Tuning an antibody Fv against an integrase DNA-binding domain

The binder covered a stretch of strands, a long loop and one side of a helix on its target, an integrase DNA-binding domain-containing protein from Bacillota. This surface was rich in lysine and arginine, with hydrophobic and aromatic side chains among them. Every structure and binding effect described here came from a prediction model, so each is a plausible guess and none is a measurement.

Target: MISKRRDDKCRVLQQGEWQEPSGRYRYKYTDSLGKRKILYSWRLKEADKMPEGKRADLSLREKERKVQSLQMQGITGSNI

Starting design: VH: EVQLLESGGGLEQPGGSLRLSCVVSGFSISNSWMNWVRQAPGKGLEWVAIISANGGKTYHADSVKGRFTISRDDSKNTLFLQMNNLRAEDTAVYYCTTSDYDDEYATFDFWGQGTLVTVSS VL: DIVMTQSPLSLPVSPGEPASISCRSTQSLESKNLDHLDWYLQKPGQSPQLLIYLVLNQLSGVPDRFSGSGSGTYFTLKISRVEAEDFGVYYCVQLLRRPFTFGQGTKLEIK

Predicted structure:
């Protein structure tokens, strides 16, 4: 029964990524201190457009790279 | 481009009234929670009031409760603050802001340039 | 009401130096694995602008030199290398429960 999750544009979501019914994306992970964290964005990829009326924001995957870069600086964490 | 433009500020006497407006362009406010936030000259930020996207719920800070009323007219894409029984401590720049408010979190996303309200005898 | 306390209130720095601003709340800001703490910048003569929401969510157009951290009741905004455009007043705010409350502000200014 395991199938790949896809967003509303039929793109495959990576481990820890979800799209909410509203169209908003989230990313859940465990930080280097073992604490669960959540990132949000209305965009999955840097090239995606912001929905009308939403503030400018980094794409979800840009935020993921920043968090992963911080973990790589001294502590390796794991995703959900 | 999203823009918020406040108006209606000015000089008023204690006990007087003013009505602030915030005209929004670049999107429909019908799905946004809307706020007023104020800043007394040389001071920090203070949340004043919020109104739900459907207009059915309003909340006011205790310092203005019973004197100020937040409202909206979605057909004009406009937020209002009716300010009655003004006091000197209401002197501030008043900002309107939007919120992407839901069950998960809230933010103050877009801000206007502010309108100055001065209350003095 | 949740009281937000910022430190320092005035932070003189030279361009190129790091800066660190702390924010403490009288109650935990955590709910359902989220810490409801935002950072705003008010540049001289401007309206406040959102920089980071929910501690970690940085907006586009905010340089990579900015980072947020913390959880529960203690939070930090760091600028790894201050630039001329970074000067202004930084506010933390809790948006967990009404009334929403701001810290006093930290004025980042040229040394």
């Amino acid at each position: 029964m395991i199938s790949k999750r896809r967003d509303d544009k039929c793109r495959v979501l990576q481990q820890g990524e979800w799209q909410e019914p509203s169209g908003r994306y989230r990313y859940k992970y465990t930080d280097s201190l073992g604490k669960r964290k959540i990132l949000y964005s209305w965009r999955l990829k840097e090239a995606d457009k912001m929905p009308e009326g939403k503030r400018a924001d980094l794409s979800l995957r840009e935020k993921e790279r920043k968090v992963q870069s911080l973990q790589m600086q001294g502590i390796t964490g794991s995703n959900i | 481009e999203v823009q918020l433009l406040e108006s209606g500020g000015g000089l008023e006497q204690p006990g007087g009234s003013l009505r602030l407006s915030c005209v929004v362009s670049g999107f429909s406010i019908s799905n946004s929670w809307m706020n007023w936030v104020r800043q007394a000259p040389g001071k920090g930020l203070e949340w004043v009031a919020i109104i739900s996207a459907n207009g059915g719920k309003t909340y006011h800070a205790d310092s203005v409760k019973g004197r100020f009323t937040i409202s909206r007219d979605d057909s004009k894409n406009t937020l209002f603050l009716q300010m009655n029984n003004l006091r000197a401590e209401d002197t501030a720049v008043y900002y309107c802001t939007t919120s992407d408010y839901d069950d998960e979190y809230a933010t103050f996303d877009f801000w206007g340039q502010g309108t100055l309200v001065t209350v003095s005898s | 009401d949740i009281v937000m306390t910022q430190s320092p209130l005035s932070l003189p720095v030279s361009p190129g130096e790091p800066a660190s601003i702390s924010c403490r709340s009288t109650q935990s800001l955590e709910s359902k694995n989220l810490d409801h703490l935002d950072w705003y910048l008010q540049k001289p003569g401007q309206s406040p602008q959102l920089l980071i929401y929910l501690v970690l969510n940085q907006l586009s157009g905010v340089p990579d030199r900015f980072s947020g951290s913390g959880s529960g009741t203690y939070f930090t905004l760091k600028i790894s290398r201050v630039e001329a455009e970074d000067f202004g007043v930084y506010y933390c705010v809790q948006l967990l429960r009404r009334p929403f409350t701001f810290g006093q502000g930290t004025k980042l200014e040229i040394k």

Binder residues carry H: for the heavy chain or L: for the light chain, and target residues have no prefix. Numbering is sequential along each chain. At the start, CDR-H3 set aspartates against R24, K54 and R55, CDR-L1 lay beside I38 and Y40, and CDR-L2 reached across strand, loop and helix.

1. H:D100Y/L:L34D was predicted to bind far worse than the starting design, which remained the running best. In CDR-H3, H:D100 had formed a salt bridge with K54 and a hydrogen bond to W42, while L:L34 in CDR-L1 had rested against I38 and Y40. The variant could not be placed reliably. Removing a charge pair or putting a carboxylate on a hydrophobic patch could each explain the loss.

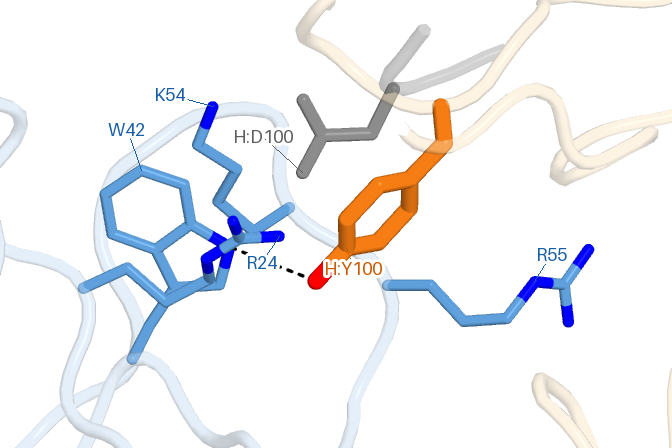
H:D100Y beside target R24, W42, K54 and R55, with the old side chain gray, the new one orange and target residues blue. In every panel, a dashed line is a polar contact in that particular model; the discussion ignores those that don't recur across predictions.

2. H:D102E was predicted to bind worse and was dropped. This CDR-H3 aspartate had made a salt bridge with R24, and the variant's position on the target was uncertain. Glutamate keeps the charge but adds a methylene, which suggested that reach mattered as well as charge.

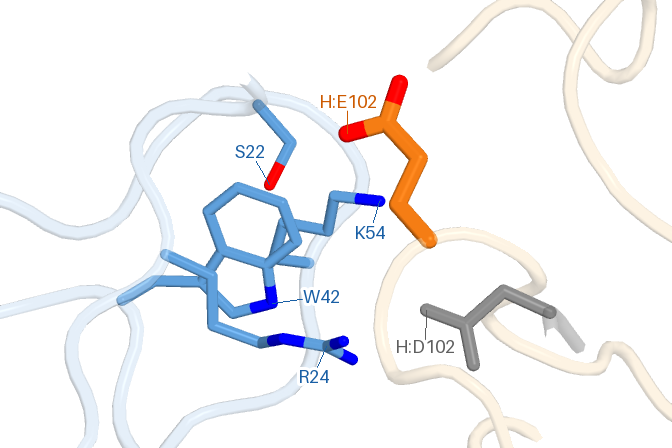
H:D102E laid onto the earlier pose, near target R24, W42 and K54.

3. With L:N57E/L:L59A, predicted binding was far worse. In CDR-L2, L:N57 had touched L39 and hydrogen-bonded to K63 and the Y40 backbone, while L:L59 had leaned on R55 and D57. No dependable arrangement emerged for the variant. Glutamate cannot donate a hydrogen bond as an amide does, and alanine offers little packing surface, so either edit might have been responsible.

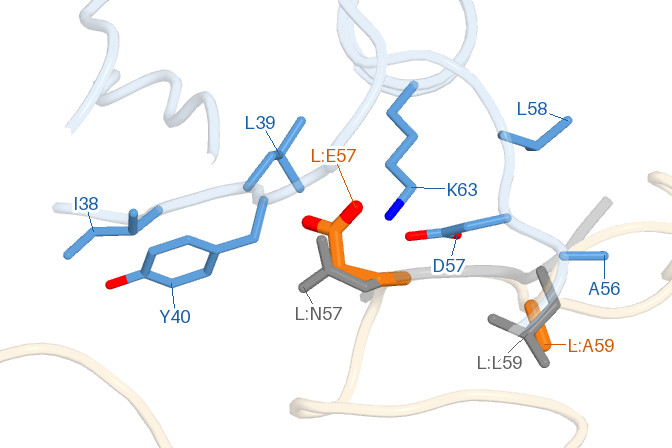
L:N57E/L:L59A overlaid on the earlier pose, with target L39, Y40, D57 and K63.

4. H:A106L/L:N57Q was predicted to bind better and became the running best. L:Q57 kept the asparagine's contacts and added a hydrogen bond to the I38 backbone, although L:L56 lost contact with K37. The longer amide plausibly reached more of the strand. Neither residue at H:106 in CDR-H3 touched the target steadily, but an indirect contribution could not be excluded.

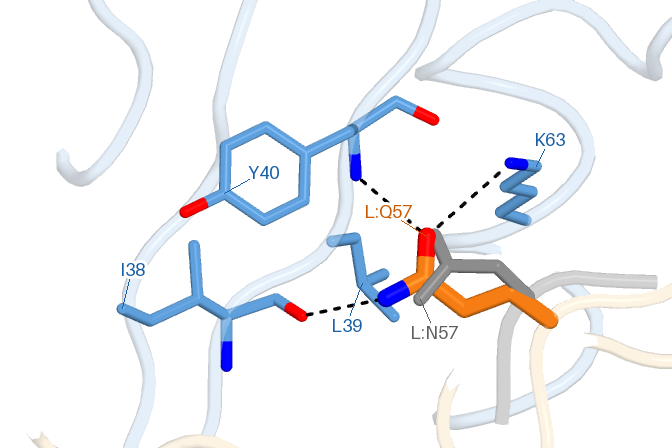
L:N57Q with target I38, L39, Y40 and K63.

5. L:L34F/L:S60R bound far worse in the prediction and was discarded. L:F34 retained contact with Y40 but not I38. In CDR-L2, L:R60 exchanged the serine's hydrogen bond to the D57 backbone for a backbone pairing with A56, and brought positive charge close to R43. Nearby, R55 lost its contact with L:L50 and gained a hydrogen bond with H:Y105. Charge repulsion was a likely cost, though neither edit was tested alone.

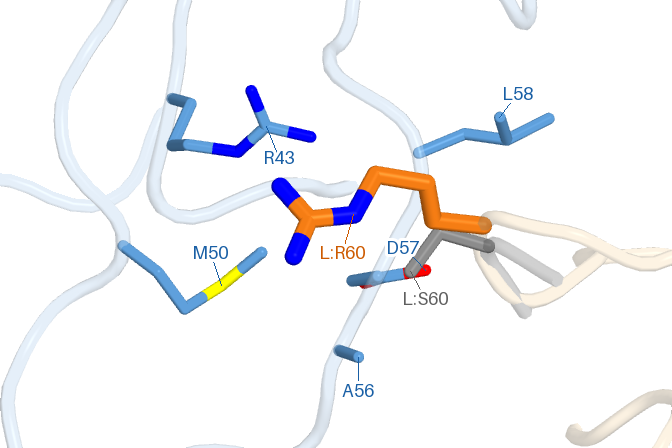
L:S60R among target R43, A56, D57 and L58.

6. The single edit L:Q58R was predicted to bind far worse than the running best. This CDR-L2 glutamine had hydrogen-bonded to K66 on the helix. The variant had no trustworthy placement, but the chemistry suggested a cause: arginine replaced a hydrogen-bond acceptor with a positive charge facing a lysine.

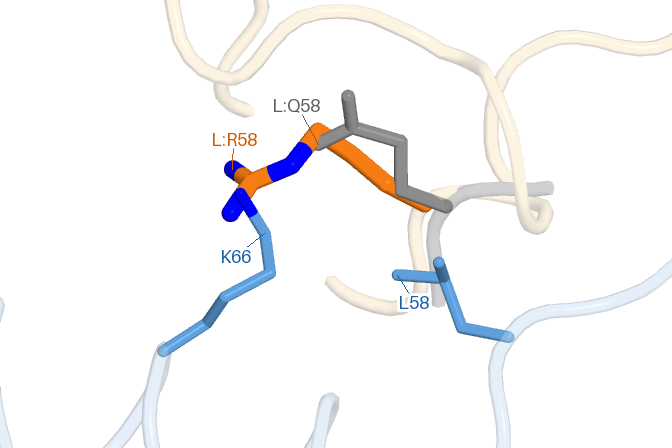
L:Q58R superimposed on the earlier pose, beside target L58 and K66.

7. H:Y105F/L:L59H made predicted binding far worse. H:Y105 in CDR-H3 had hydrogen-bonded to R24 and lain against Y40, and L:L59 had covered R55 and D57. The new contacts could not be established. Phenylalanine lacks the tyrosine hydroxyl, and histidine is flatter and more polar than leucine, so both edits could have hurt.

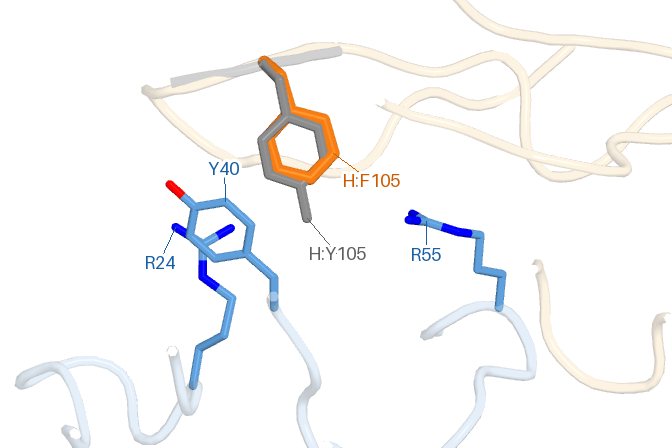
H:Y105F laid onto the earlier pose, with target R24, Y40 and R55.

8. On its own, L:L59A was predicted to bind far worse. Without the leucine that had met R55 and D57, the model found no convincing position for the binder. The leucine's nonpolar bulk probably helped seat CDR-L2 on the target loop, and its removal might have sufficed to explain trial 3.

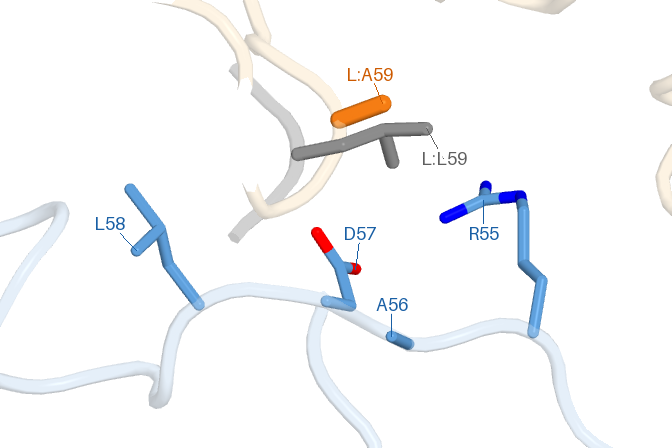
L:L59A next to target R55, A56, D57 and L58.

9. For H:E104Y/L:Q57T, the prediction was far worse binding, and the trial 4 design stayed the running best. H:E104 in CDR-H3 had hydrogen-bonded to Y40 while sitting near the like-charged E20. L:Q57 had linked the I38 and Y40 backbone to K63. The variant's geometry was unresolved, but a short, branched threonine seemed unlikely to span those partners. The tyrosine's share was unknown.

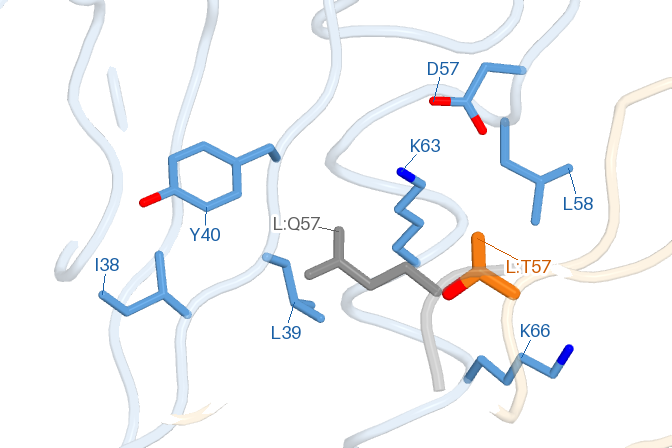
L:Q57T with target I38, L39, Y40 and K63.

10. L:N33Y was predicted to bind better and was carried forward. The CDR-L1 asparagine had only grazed R36, K37 and I38, whereas tyrosine settled against all of them and K28. Elsewhere, L:L59 gained contact with A56, and L:L34 lost contact with I38. The broad ring probably suited the isoleucine and the long aliphatic stems of the basic side chains.

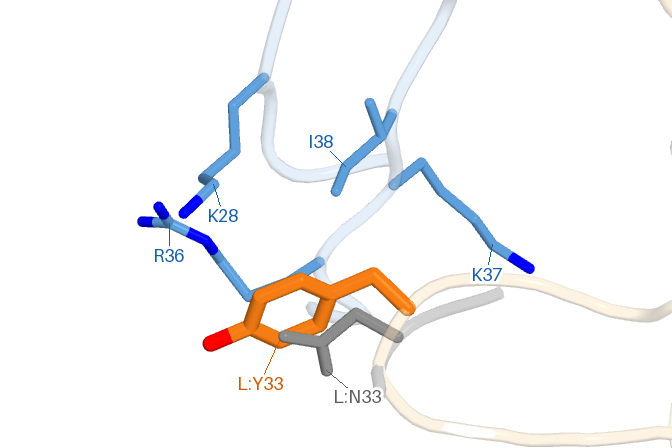
L:N33Y beside target K28, R36, K37 and I38.

11. H:Y105W/L:L59I was expected to bind far worse than the new running best. H:W105 lay against R24 and Y40 without the tyrosine's hydrogen bond to R24. L:I59 merely skimmed the loop where leucine had pressed on R55 and A56, perhaps because isoleucine branches closer to the backbone. H:E104 gained a salt bridge with R24 but approached E20, and L:Y33 lost K28 and K37. The cost could not be assigned to either edit alone.

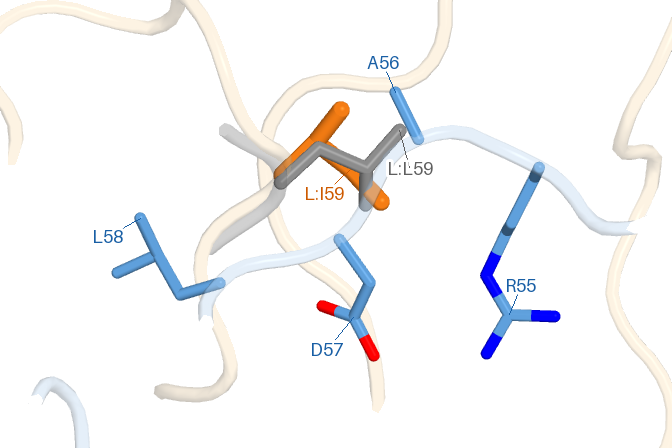
L:L59I alongside target R55, A56, D57 and L58.

12. L:Y33D/L:L59A was predicted to bind far worse. L:D33 kept R36 and I38 but lost K28 and K37, despite its complementary charge. L:A59 gave up R55 and A56 and only brushed D57, while L:S60 lost its hydrogen bond to the D57 backbone. Since L:L59A had been damaging alone, the result said little about the aspartate.

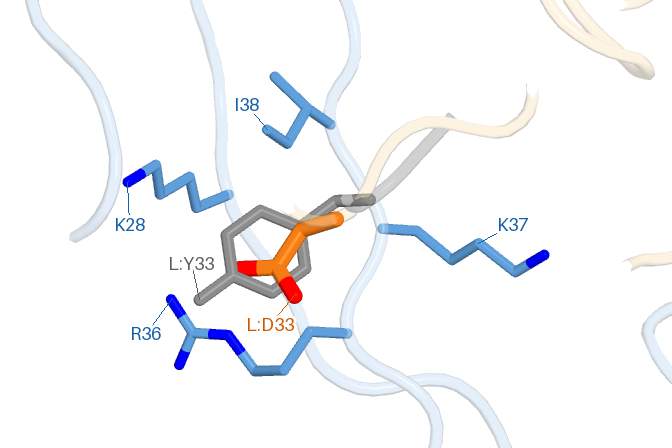
L:Y33D near target K28, R36, K37 and I38.

13. Predicted binding became far worse with H:E104Y/L:Y33N, leaving the trial 10 design in place. H:Y104 rested on E20 and Y40, where glutamate had made only glancing contact with R24 and Y40. L:N33 returned to grazing the strand. Undoing trial 10 probably explained part of the loss, and the new heavy-chain contacts did not make up for it.

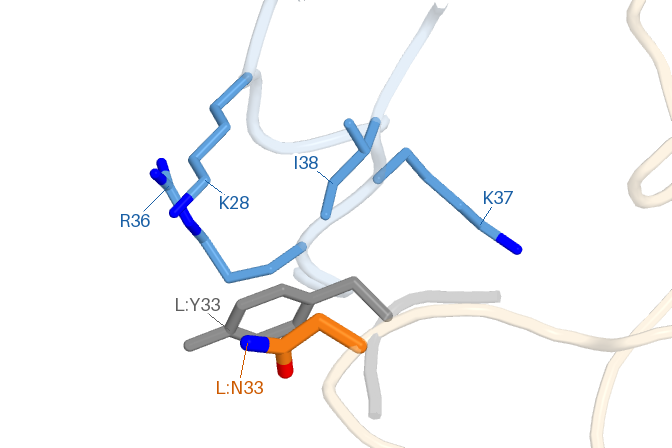
L:Y33N with target K28, R36, K37 and I38.

14. H:S32N/L:L34V was predicted to bind better and took over as the running best. Neither residue at H:32 in CDR-H1 made steady target contact. L:V34 only brushed I38 and Y40, giving up the leucine's packing against Y40, but neighbouring L:Y33 gained a backbone-to-backbone hydrogen bond with I38. The smaller side chain may have let CDR-L1 approach the strand, although the edits were not separated.

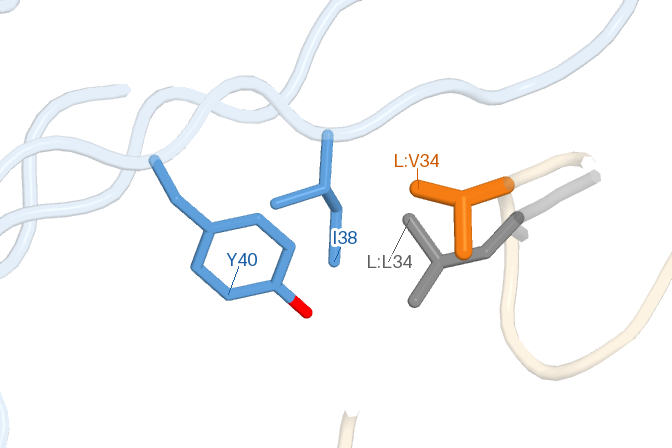
L:L34V beside target I38 and Y40.

15. H:D102E/L:S60Y gave far worse predicted binding and was not kept. H:E102 lost the salt bridge with R24, consistent with trial 2. L:Y60 lay against A56, D57 and L58 but lacked the serine's hydrogen bond to the D57 backbone, and L:Q58 lost its backbone pairing with L58. The bulky ring may have displaced CDR-L2, adding to the glutamate's cost.

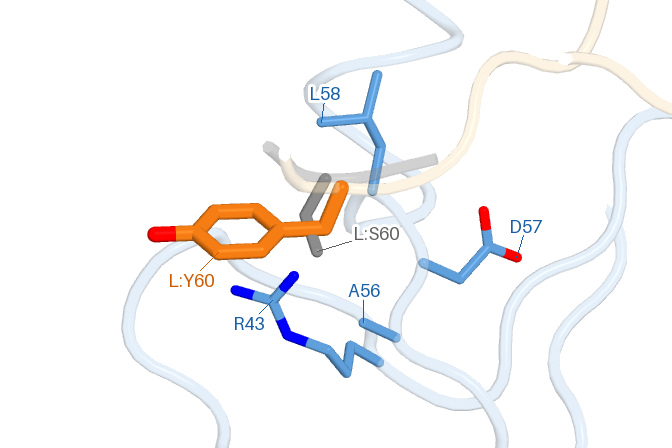
L:S60Y among target R43, A56, D57 and L58.

The overall best was the trial 14 design, carrying H:S32N/H:A106L/L:N33Y/L:L34V/L:N57Q. It was predicted to bind far better than the start, and its interface was modelled with confidence.

Final design: VH: EVQLLESGGGLEQPGGSLRLSCVVSGFSISNNWMNWVRQAPGKGLEWVAIISANGGKTYHADSVKGRFTISRDDSKNTLFLQMNNLRAEDTAVYYCTTSDYDDEYLTFDFWGQGTLVTVSS VL: DIVMTQSPLSLPVSPGEPASISCRSTQSLESKYVDHLDWYLQKPGQSPQLLIYLVLQQLSGVPDRFSGSGSGTYFTLKISRVEAEDFGVYYCVQLLRRPFTFGQGTKLEIK

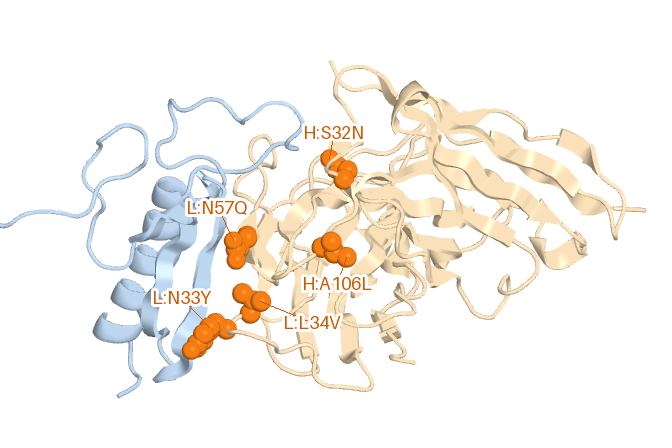
The final complex, with the target pale blue, the binder pale orange and side chains that differ from the start as orange spheres.

Against this target, the predictions favored acidic side chains matched to basic ones: H:D100 with K54, H:D102 with R24 and H:D109 with R55, joined by L:E30 with K35, L:D35 with K37 and L:D64 with K66. Along the strands they favored tyrosine at L:33, the only gain traced to a single edit, and a long amide at L:57 to bond with the target backbone. A small hydrophobic residue at L:34 and tyrosine at H:105 also fitted, on evidence from paired edits. The loop and helix were best served by leucine at L:59, a neutral hydrogen-bond acceptor at L:58 and a small polar serine at L:60, with the unedited H:F110 and L:Y53 lying against R55.

The predictions argued most clearly against trimming L:L59 to alanine, lengthening H:D102 and placing arginine opposite K66. Less directly, they disfavored other shapes at L:59, loss of the amide at L:57, and bulk or positive charge at L:60.